# Design review: a minibinder against a DUF1934 protein

The target is a DUF1934 domain-containing protein from Bacillota.

Target sequence: MAKIPIRIHMISNDTVQDFETFGIYDANLGILKYVDCDSSKTHVLLDFHNGTLTRENKDIKFILTFDINKDKILNCKLKEMNQILSFNLKTISLEQQEHLFRVSYEIIVERETISKIYYEINY

Starting binder sequence: GLKEKIKALEKLIAAAEKVLKDLAKYGPDDKDVQKEAKKTAKLFNKVTKFLGVDSLLKDFFGIDVDKFDSVENVDNIIKLLKYILKKMKEQ

Predicted complex (target, then binder):
């Protein structure tokens, strides 16, 4: 694993986050880990081989599974209430290059889109 | 406890529904509507933190206090809050 500079650009429901940090990258395992700039210091694990992104902090844990061919279920574990909130995850576009990962996706509950997200990481 | 969290969420939903009605009737530039929306946005922060969902909604879904600004955004927030309430009551 190597410590590398990374840049994250995320647009969630028209709210833009753009920041630079360091990530821990393992090219052989195809994983990149970093800590988000949010107040909860969410730990992010991007798995390039499985096409998944895991987010975890003291309050929540969930795994995004990206597949342009099939909608997936996003199960958000709420630690304090010991409950799982389930959403549909629709992947609109997905692109991976050696130094670039970008994905557009929608979070859907009961047939309503509640968030549209663009996520890009330069590593 | 869960009962207190449900009551808090129900109060937030009621406040948000009132903001929705007033946005639709008077528009987003009405100063009384803006004051009401700001008060409800503060309640949203307090309640979502009490529920432990503030990071999910704010940092991931991009649903924060600035989204109490339009019929579309507030309606979207209400739908999500009602879904959360439904799941809490199913426990």
């Amino acid at each position: 694993m190597a410590k590398i500079p990374i840049r994250i650009h995320m647009i969630s429901n028209d709210t833009v986050q753009d920041f630079e940090t360091f990530g821990i990258y393992d090219a052989n395992l195809g994983i990149l880990k970093y800590v988000d700039c949010d107040s909860s210091k969410t730990h992010v694990l991007l798995d390039f081989h499985n096409g998944t992104l895991t987010r975890e902090n003291k309050d929540i844990k969930f795994i995004l599974t990206f597949d342009i061919n099939k909608d997936k279920i996003l199960n958000c574990k709420l630690k304090e209430m010991n409950q799982i909130l389930s959403f549909n995850l629709k992947t609109i576009s997905l692109e991976q290059q050696e130094h670039l990962f970008r994905v557009s996706y929608e979070i859907i509950v009961e047939r309503e889109t509640i968030s549209k997200i663009y996520y890009e990481i330069n590593y | 406890g869960l009962k207190e969290k449900i009551k808090a969420l129900e109060k937030l939903i009621a406040a948000a529904e009132k903001v929705l009605k007033d946005l639709a009737k008077y528009g987003p530039d009405d100063k009384d509507v803006q004051k009401e929306a700001k008060k409800t946005a503060k309640l949203f922060n307090k309640v979502t933190k009490f529920l432990g969902v503030d990071s999910l909604l704010k940092d991931f879904f991009g649903i924060d206090v600035d989204k109490f600004d339009s019929v579309e955004n507030v309606d979207n927030i209400i739908k999500l809050l009602k879904y959360i309430l439904k799941k809490m009551k199913e426990q």

All structures here are modeled, so every effect on binding is a prediction and not a measurement.

## Y83 and the residues around helix 3

Predicted affinity for the Y83F variant goes down sharply from that of the starting design. In binder helix 4, Y83 lies against target F87, V109 and E110 and hydrogen-bonds to the backbone of target S86. Phenylalanine keeps F87 and V109 but loses the bond and the E110 contact. Since only a hydroxyl is removed, that group probably anchors the ring to the target strand.

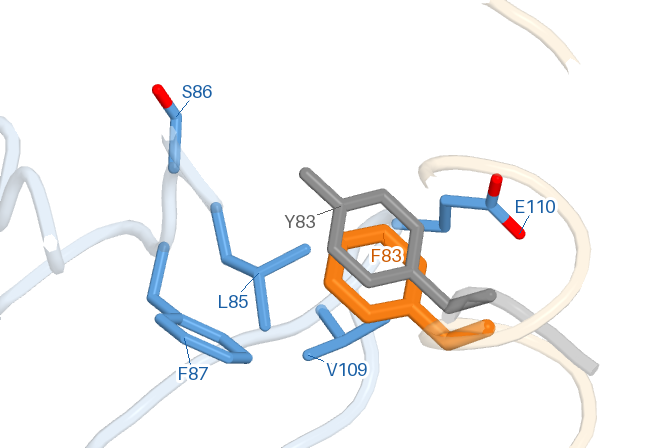
Y83F near target S86, F87, V109 and E110, with the old side chain gray, the new one orange and target residues blue. Dashes in these pictures mark polar contacts in a single prediction; the text goes by what most predictions agree on, which may be fewer bonds.

With G62Y, the binder is expected to bind less tightly. G62, in the loop after helix 3, only grazes target S12, N13 and T15. Tyrosine reaches target M10, S12 and I117, while binder F60 loses its M10 contact and its backbone hydrogen bond to S12. The new ring may be competing with its neighbor for the same surface.

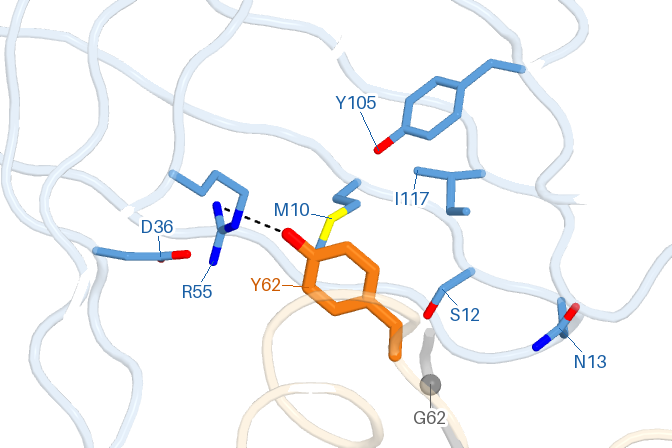
G62Y with target M10, S12, N13 and I117.

Per the model, binding after L51F, relative to the running best, moves neither up nor down. L51 in binder helix 2 is at the edge of contact with target M81. Phenylalanine settles against that methionine, but binder K5 loses touch with it, so one contact may simply replace another. The starting design remains the running best.

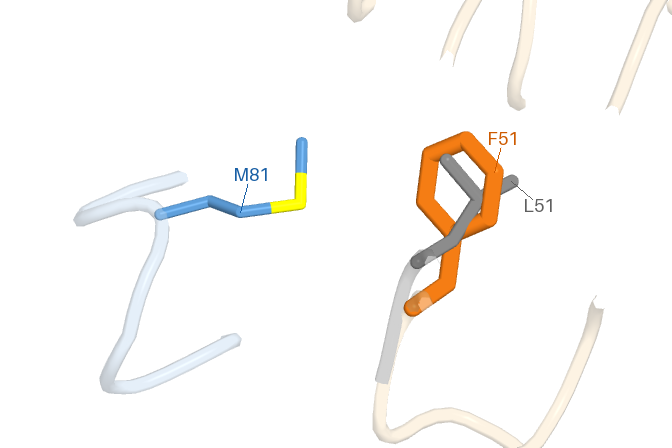
L51F beside target M81.

Predicted affinity for the G62E variant goes down. Glutamate rests against target S12 without finding a charged partner. Binder F60 again loses M10 and its backbone bond to S12, and also leaves target Y105. A disturbed neighbor and an unpaired charge are both plausible costs.

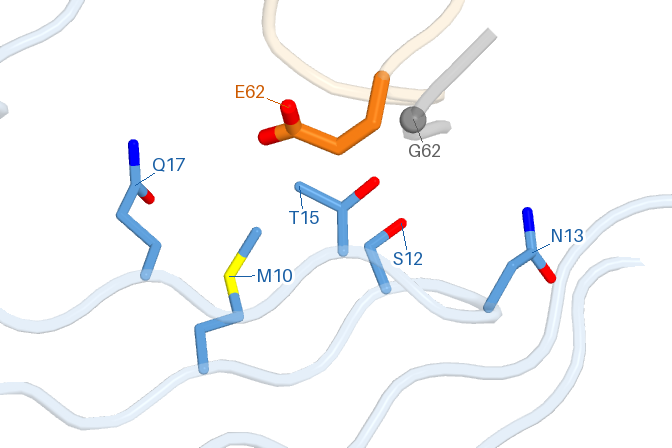
G62E with target M10, S12, N13, T15 and Q17.

With F61Y, the binder is expected to bind about as tightly. In helix 3, F61 contacts target F87, I107, I114 and S115, with a backbone hydrogen bond to S115. Tyrosine instead lies by target N13 and hydrogen-bonds with T15 and the backbone of I114. The polar contacts appear to compensate for the hydrophobic ones, and the edit is not kept.

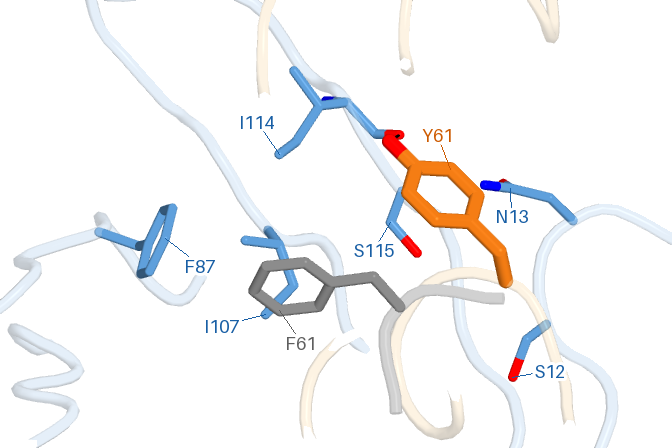
F61Y among target N13, F87, I107, I114 and S115.

## Helix 4 and the surface near target N13 and T15

Per the model, binding after N76Y moves far downward from the running best. N76 in binder helix 4 has no lasting contact with the target. Tyrosine leans on target I114 and hydrogen-bonds to its backbone and to N13. Meanwhile binder F60 leaves target S12 and I117 for I107 and S115. The ring may displace helix 3, although the contacts do not account for so large a drop.

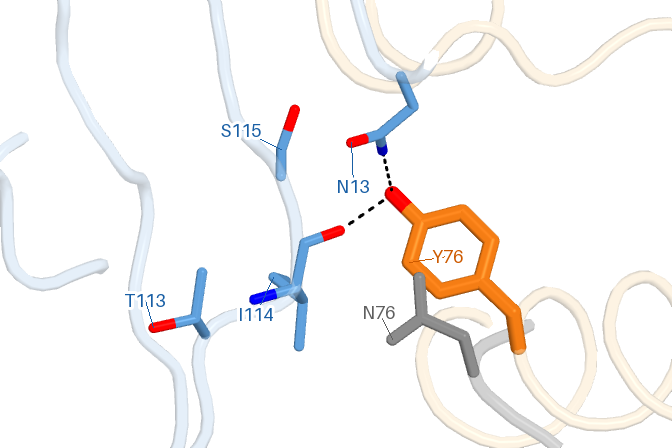
N76Y with target N13, T113, I114 and S115.

Predicted affinity for the G62S variant goes down. Serine makes fuller contact with target S12 and T15 than glycine does, and the rest of the interface holds. The contacts offer no explanation. Glycine's backbone freedom may help this binder loop, but that is an inference.

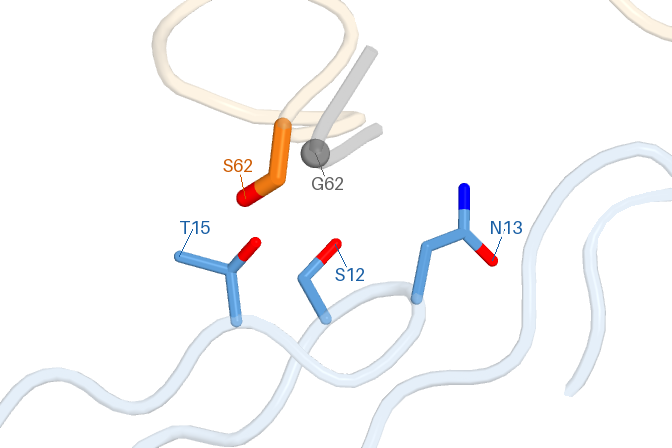
G62S next to target S12, N13 and T15.

With N73Q, the binder is expected to bind more tightly, and this variant becomes the running best. N73 in helix 4 makes no steady target contact, and the longer glutamine just brushes target T15. More happens at binder D59, which moves from the like-charged target D38 to lie against R55 and form a backbone hydrogen bond with S12, though it now approaches the acidic D36. The benefit is probably indirect, through this resettling or because glutamine suits a helix better than asparagine.

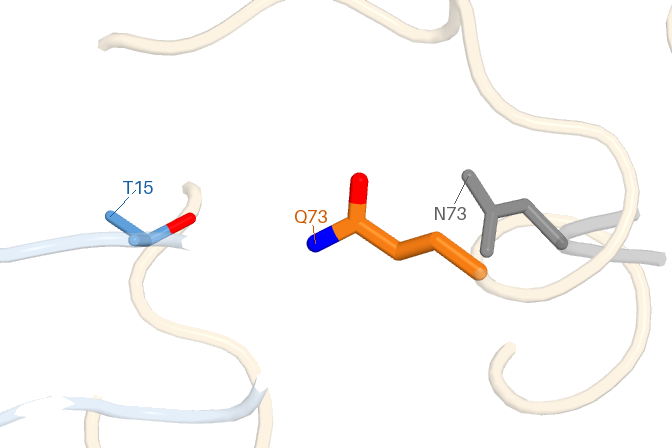
N73Q near target T15.

## Helix 3, its adjoining loop and the target's outer strands

Per the model, binding after L56Y falls far below the running best, which now carries N73Q. L56 in helix 3 sits in a hydrophobic patch formed by target I60, F62 and C76. Tyrosine keeps these, adds target L78 and hydrogen-bonds to the backbone of K77. However, binder S55 loses its bond to target N57, and binder D59 its bond to S12. Fitting a rigid ring into the patch seems to unseat nearby parts of the helix.

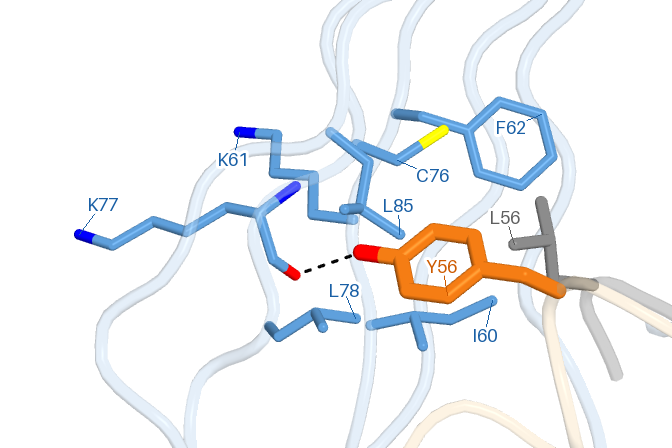
L56Y with target I60, F62, C76, K77 and L78.

Predicted affinity for the L56R variant stays about the same. The binder shifts, and arginine trades the hydrophobic patch for a place against target D38 and S40, forming a salt bridge with D38. Binder F60 picks up target T42, R55 and I60. This different arrangement appears to make up for the lost leucine contacts, but leucine is retained.

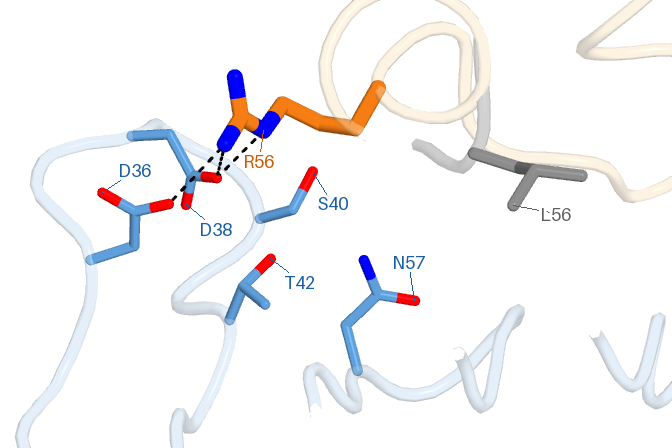
L56R with target D36, D38 and S40, the old binder laid onto the new pose.

With K79N, the binder is expected to bind less tightly. K79 in helix 4 lies along target E112 and I114 and forms a salt bridge with E112. The short, neutral asparagine hardly reaches E112, and the binder changes position. Lysine's length and charge both suit this spot, and the variant does not separate their contributions.

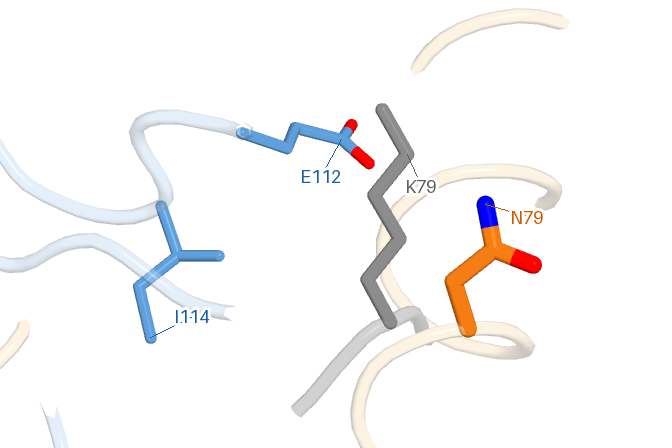
K79N with target E112 and I114.

Per the model, binding after Q91A moves neither up nor down. The binder's last residue touches target Q83 whether it is glutamine or alanine, so the amide seems to contribute little. The running best is unchanged.

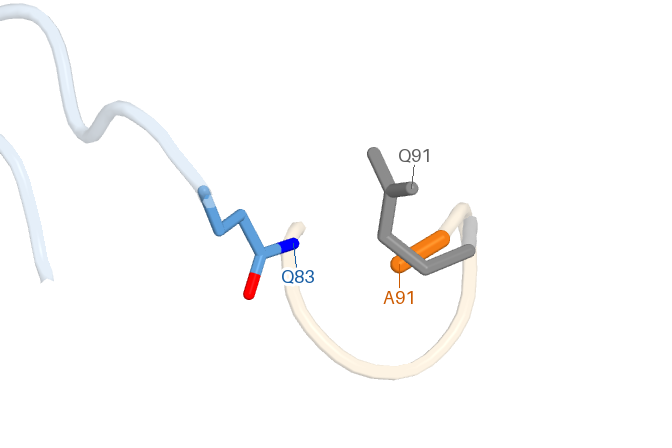
Q91A beside target Q83.

Predicted affinity for the G62V variant stays about the same. Where glycine skims target S12 and T15, valine contacts both and adds M10. The backbone bond to S12 passes from binder D59 to F60. Glycine is therefore not essential, though it is kept. A compact nonpolar group may fit better than the earlier replacements, but those were made without N73Q, so the comparison is imperfect.

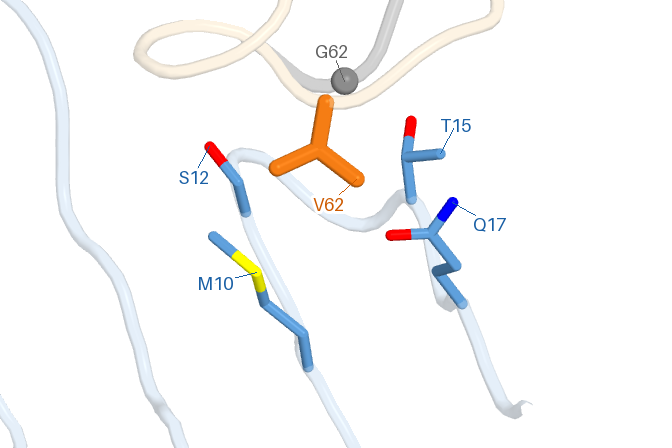
G62V with target M10, S12, T15 and Q17.

With L56G, the binder is expected to bind less tightly. Glycine gives up target I60, F62 and C76 for a faint contact with N57. The binder moves, and its D59 loses a salt bridge to target R55. Unlike arginine, glycine has no side chain to offer in exchange for the vacated patch, and it may also weaken helix 3.

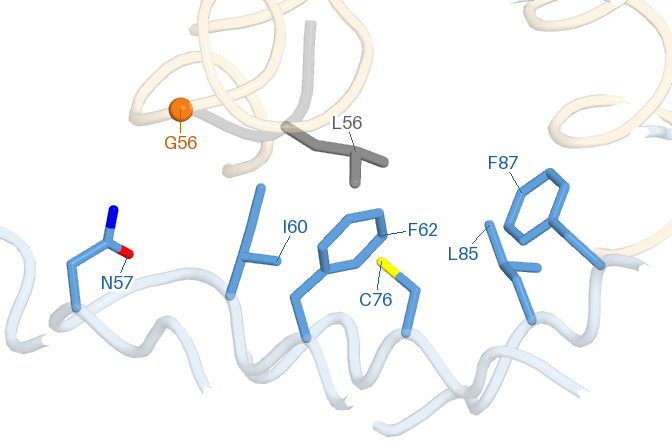
L56G with target N57, I60, F62 and C76.

## Helix 2, G52 and the site at target L85

Per the model, binding after K38E moves upward, and the edit joins N73Q in the running best. Neither lysine nor glutamate at this helix 2 position contacts the target steadily. Elsewhere, binder D64 gains a hydrogen bond to target T15, while binder D59 loses its bond to S12 and comes near target D38. The charge reversal may favor the binder's own lysine-rich helix, but the contacts do not establish a cause.

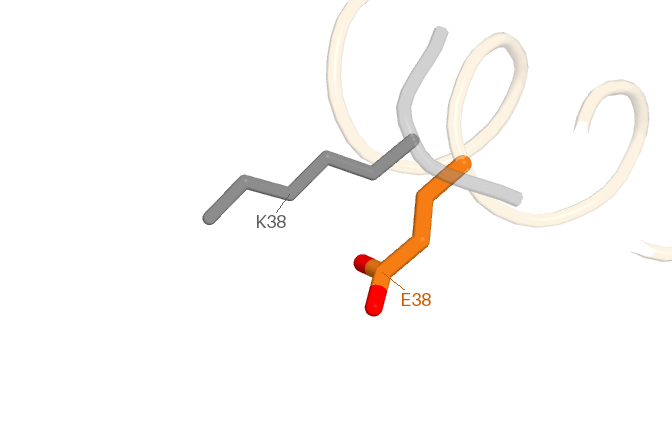
K38E, with no target residue close enough to be drawn.

Predicted affinity for the G52S variant stays about the same. G52, in the loop before helix 3, lies at the fringe of target D59 and I60. Serine touches target D59 and hydrogen-bonds to target E80. A bond at the rim may gain little over one to water, and glycine stays.

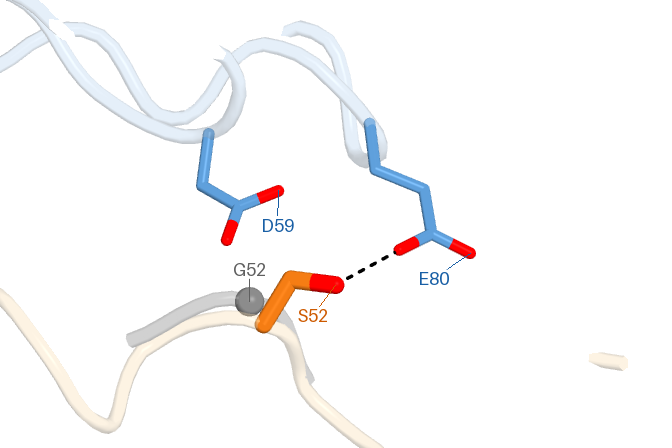
G52S with target D59 and E80.

With I84F, the binder is expected to bind much less tightly. Both side chains at this helix 4 position rest against target L85, so the ring finds no new partner. Binder F60 loses its backbone bond to target S115, D64 loses its bond to T15, and binder D59 leaves target F62. The extra bulk probably disturbs how the helices sit together on the target.

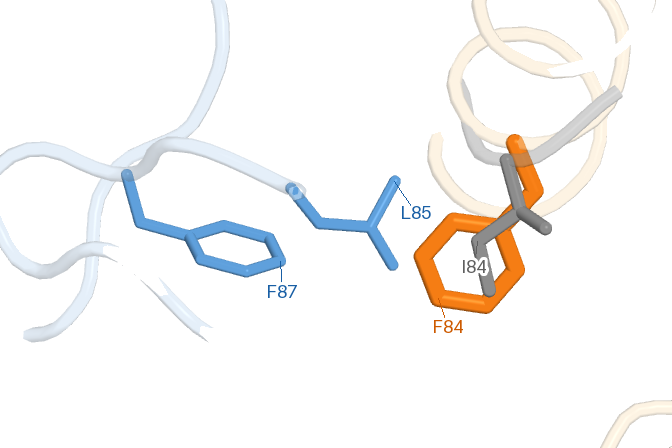
I84F with target L85 and F87.

## The resulting complex

The best design overall is K38E+N73Q. It is predicted to bind more tightly than the starting design, and its interface is modeled with confidence.

Final binder sequence: GLKEKIKALEKLIAAAEKVLKDLAKYGPDDKDVQKEAEKTAKLFNKVTKFLGVDSLLKDFFGIDVDKFDSVEQVDNIIKLLKYILKKMKEQ

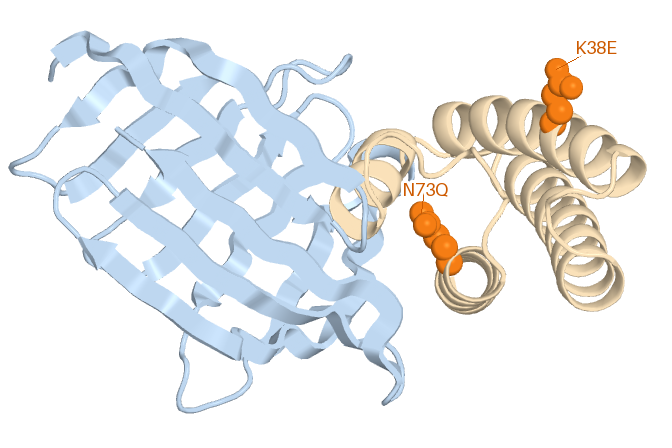
The whole final complex, with the target pale blue, the binder pale orange and the side chains that differ from the start as orange spheres.

## What this target wants from a binder

The predictions favor a hydrophobic center supplied by binder helices 3 and 4. In the final model, L56 meets target I60 and F62, F60 meets L74, F87 and I107, F61 meets I114, L80 meets F87 and I114, and I84 meets L85. Aliphatic side chains suit binder positions 56 and 84, although arginine at 56 is tolerated in a different pose. Tyrosine is an acceptable alternative at 61. F60 and L80 are never varied, so their importance is inferred from contacts alone.

Around that center, the predictions favor tyrosine at binder position 83, with its hydroxyl on the backbone of target S86, and a long, positive side chain at 79 facing target E112. Untested salt bridges from binder K5, D59 and K86 to target E80, R55 and E110, respectively, add to this polar border. Glycine or valine suits binder position 62, while 51, 52 and 91 accept the replacements tried. Glutamate at 38 and glutamine at 73 are favored despite little or no direct contact.

The predictions argue against removing the Y83 hydroxyl, replacing K79 with a short neutral residue, putting glycine at 56, or placing tyrosine, glutamate or serine at 62. They argue most consistently against the larger aromatic rings tried at binder positions 56, 76 and 84, where any added contacts come with lost hydrogen bonds elsewhere and a large drop in predicted affinity.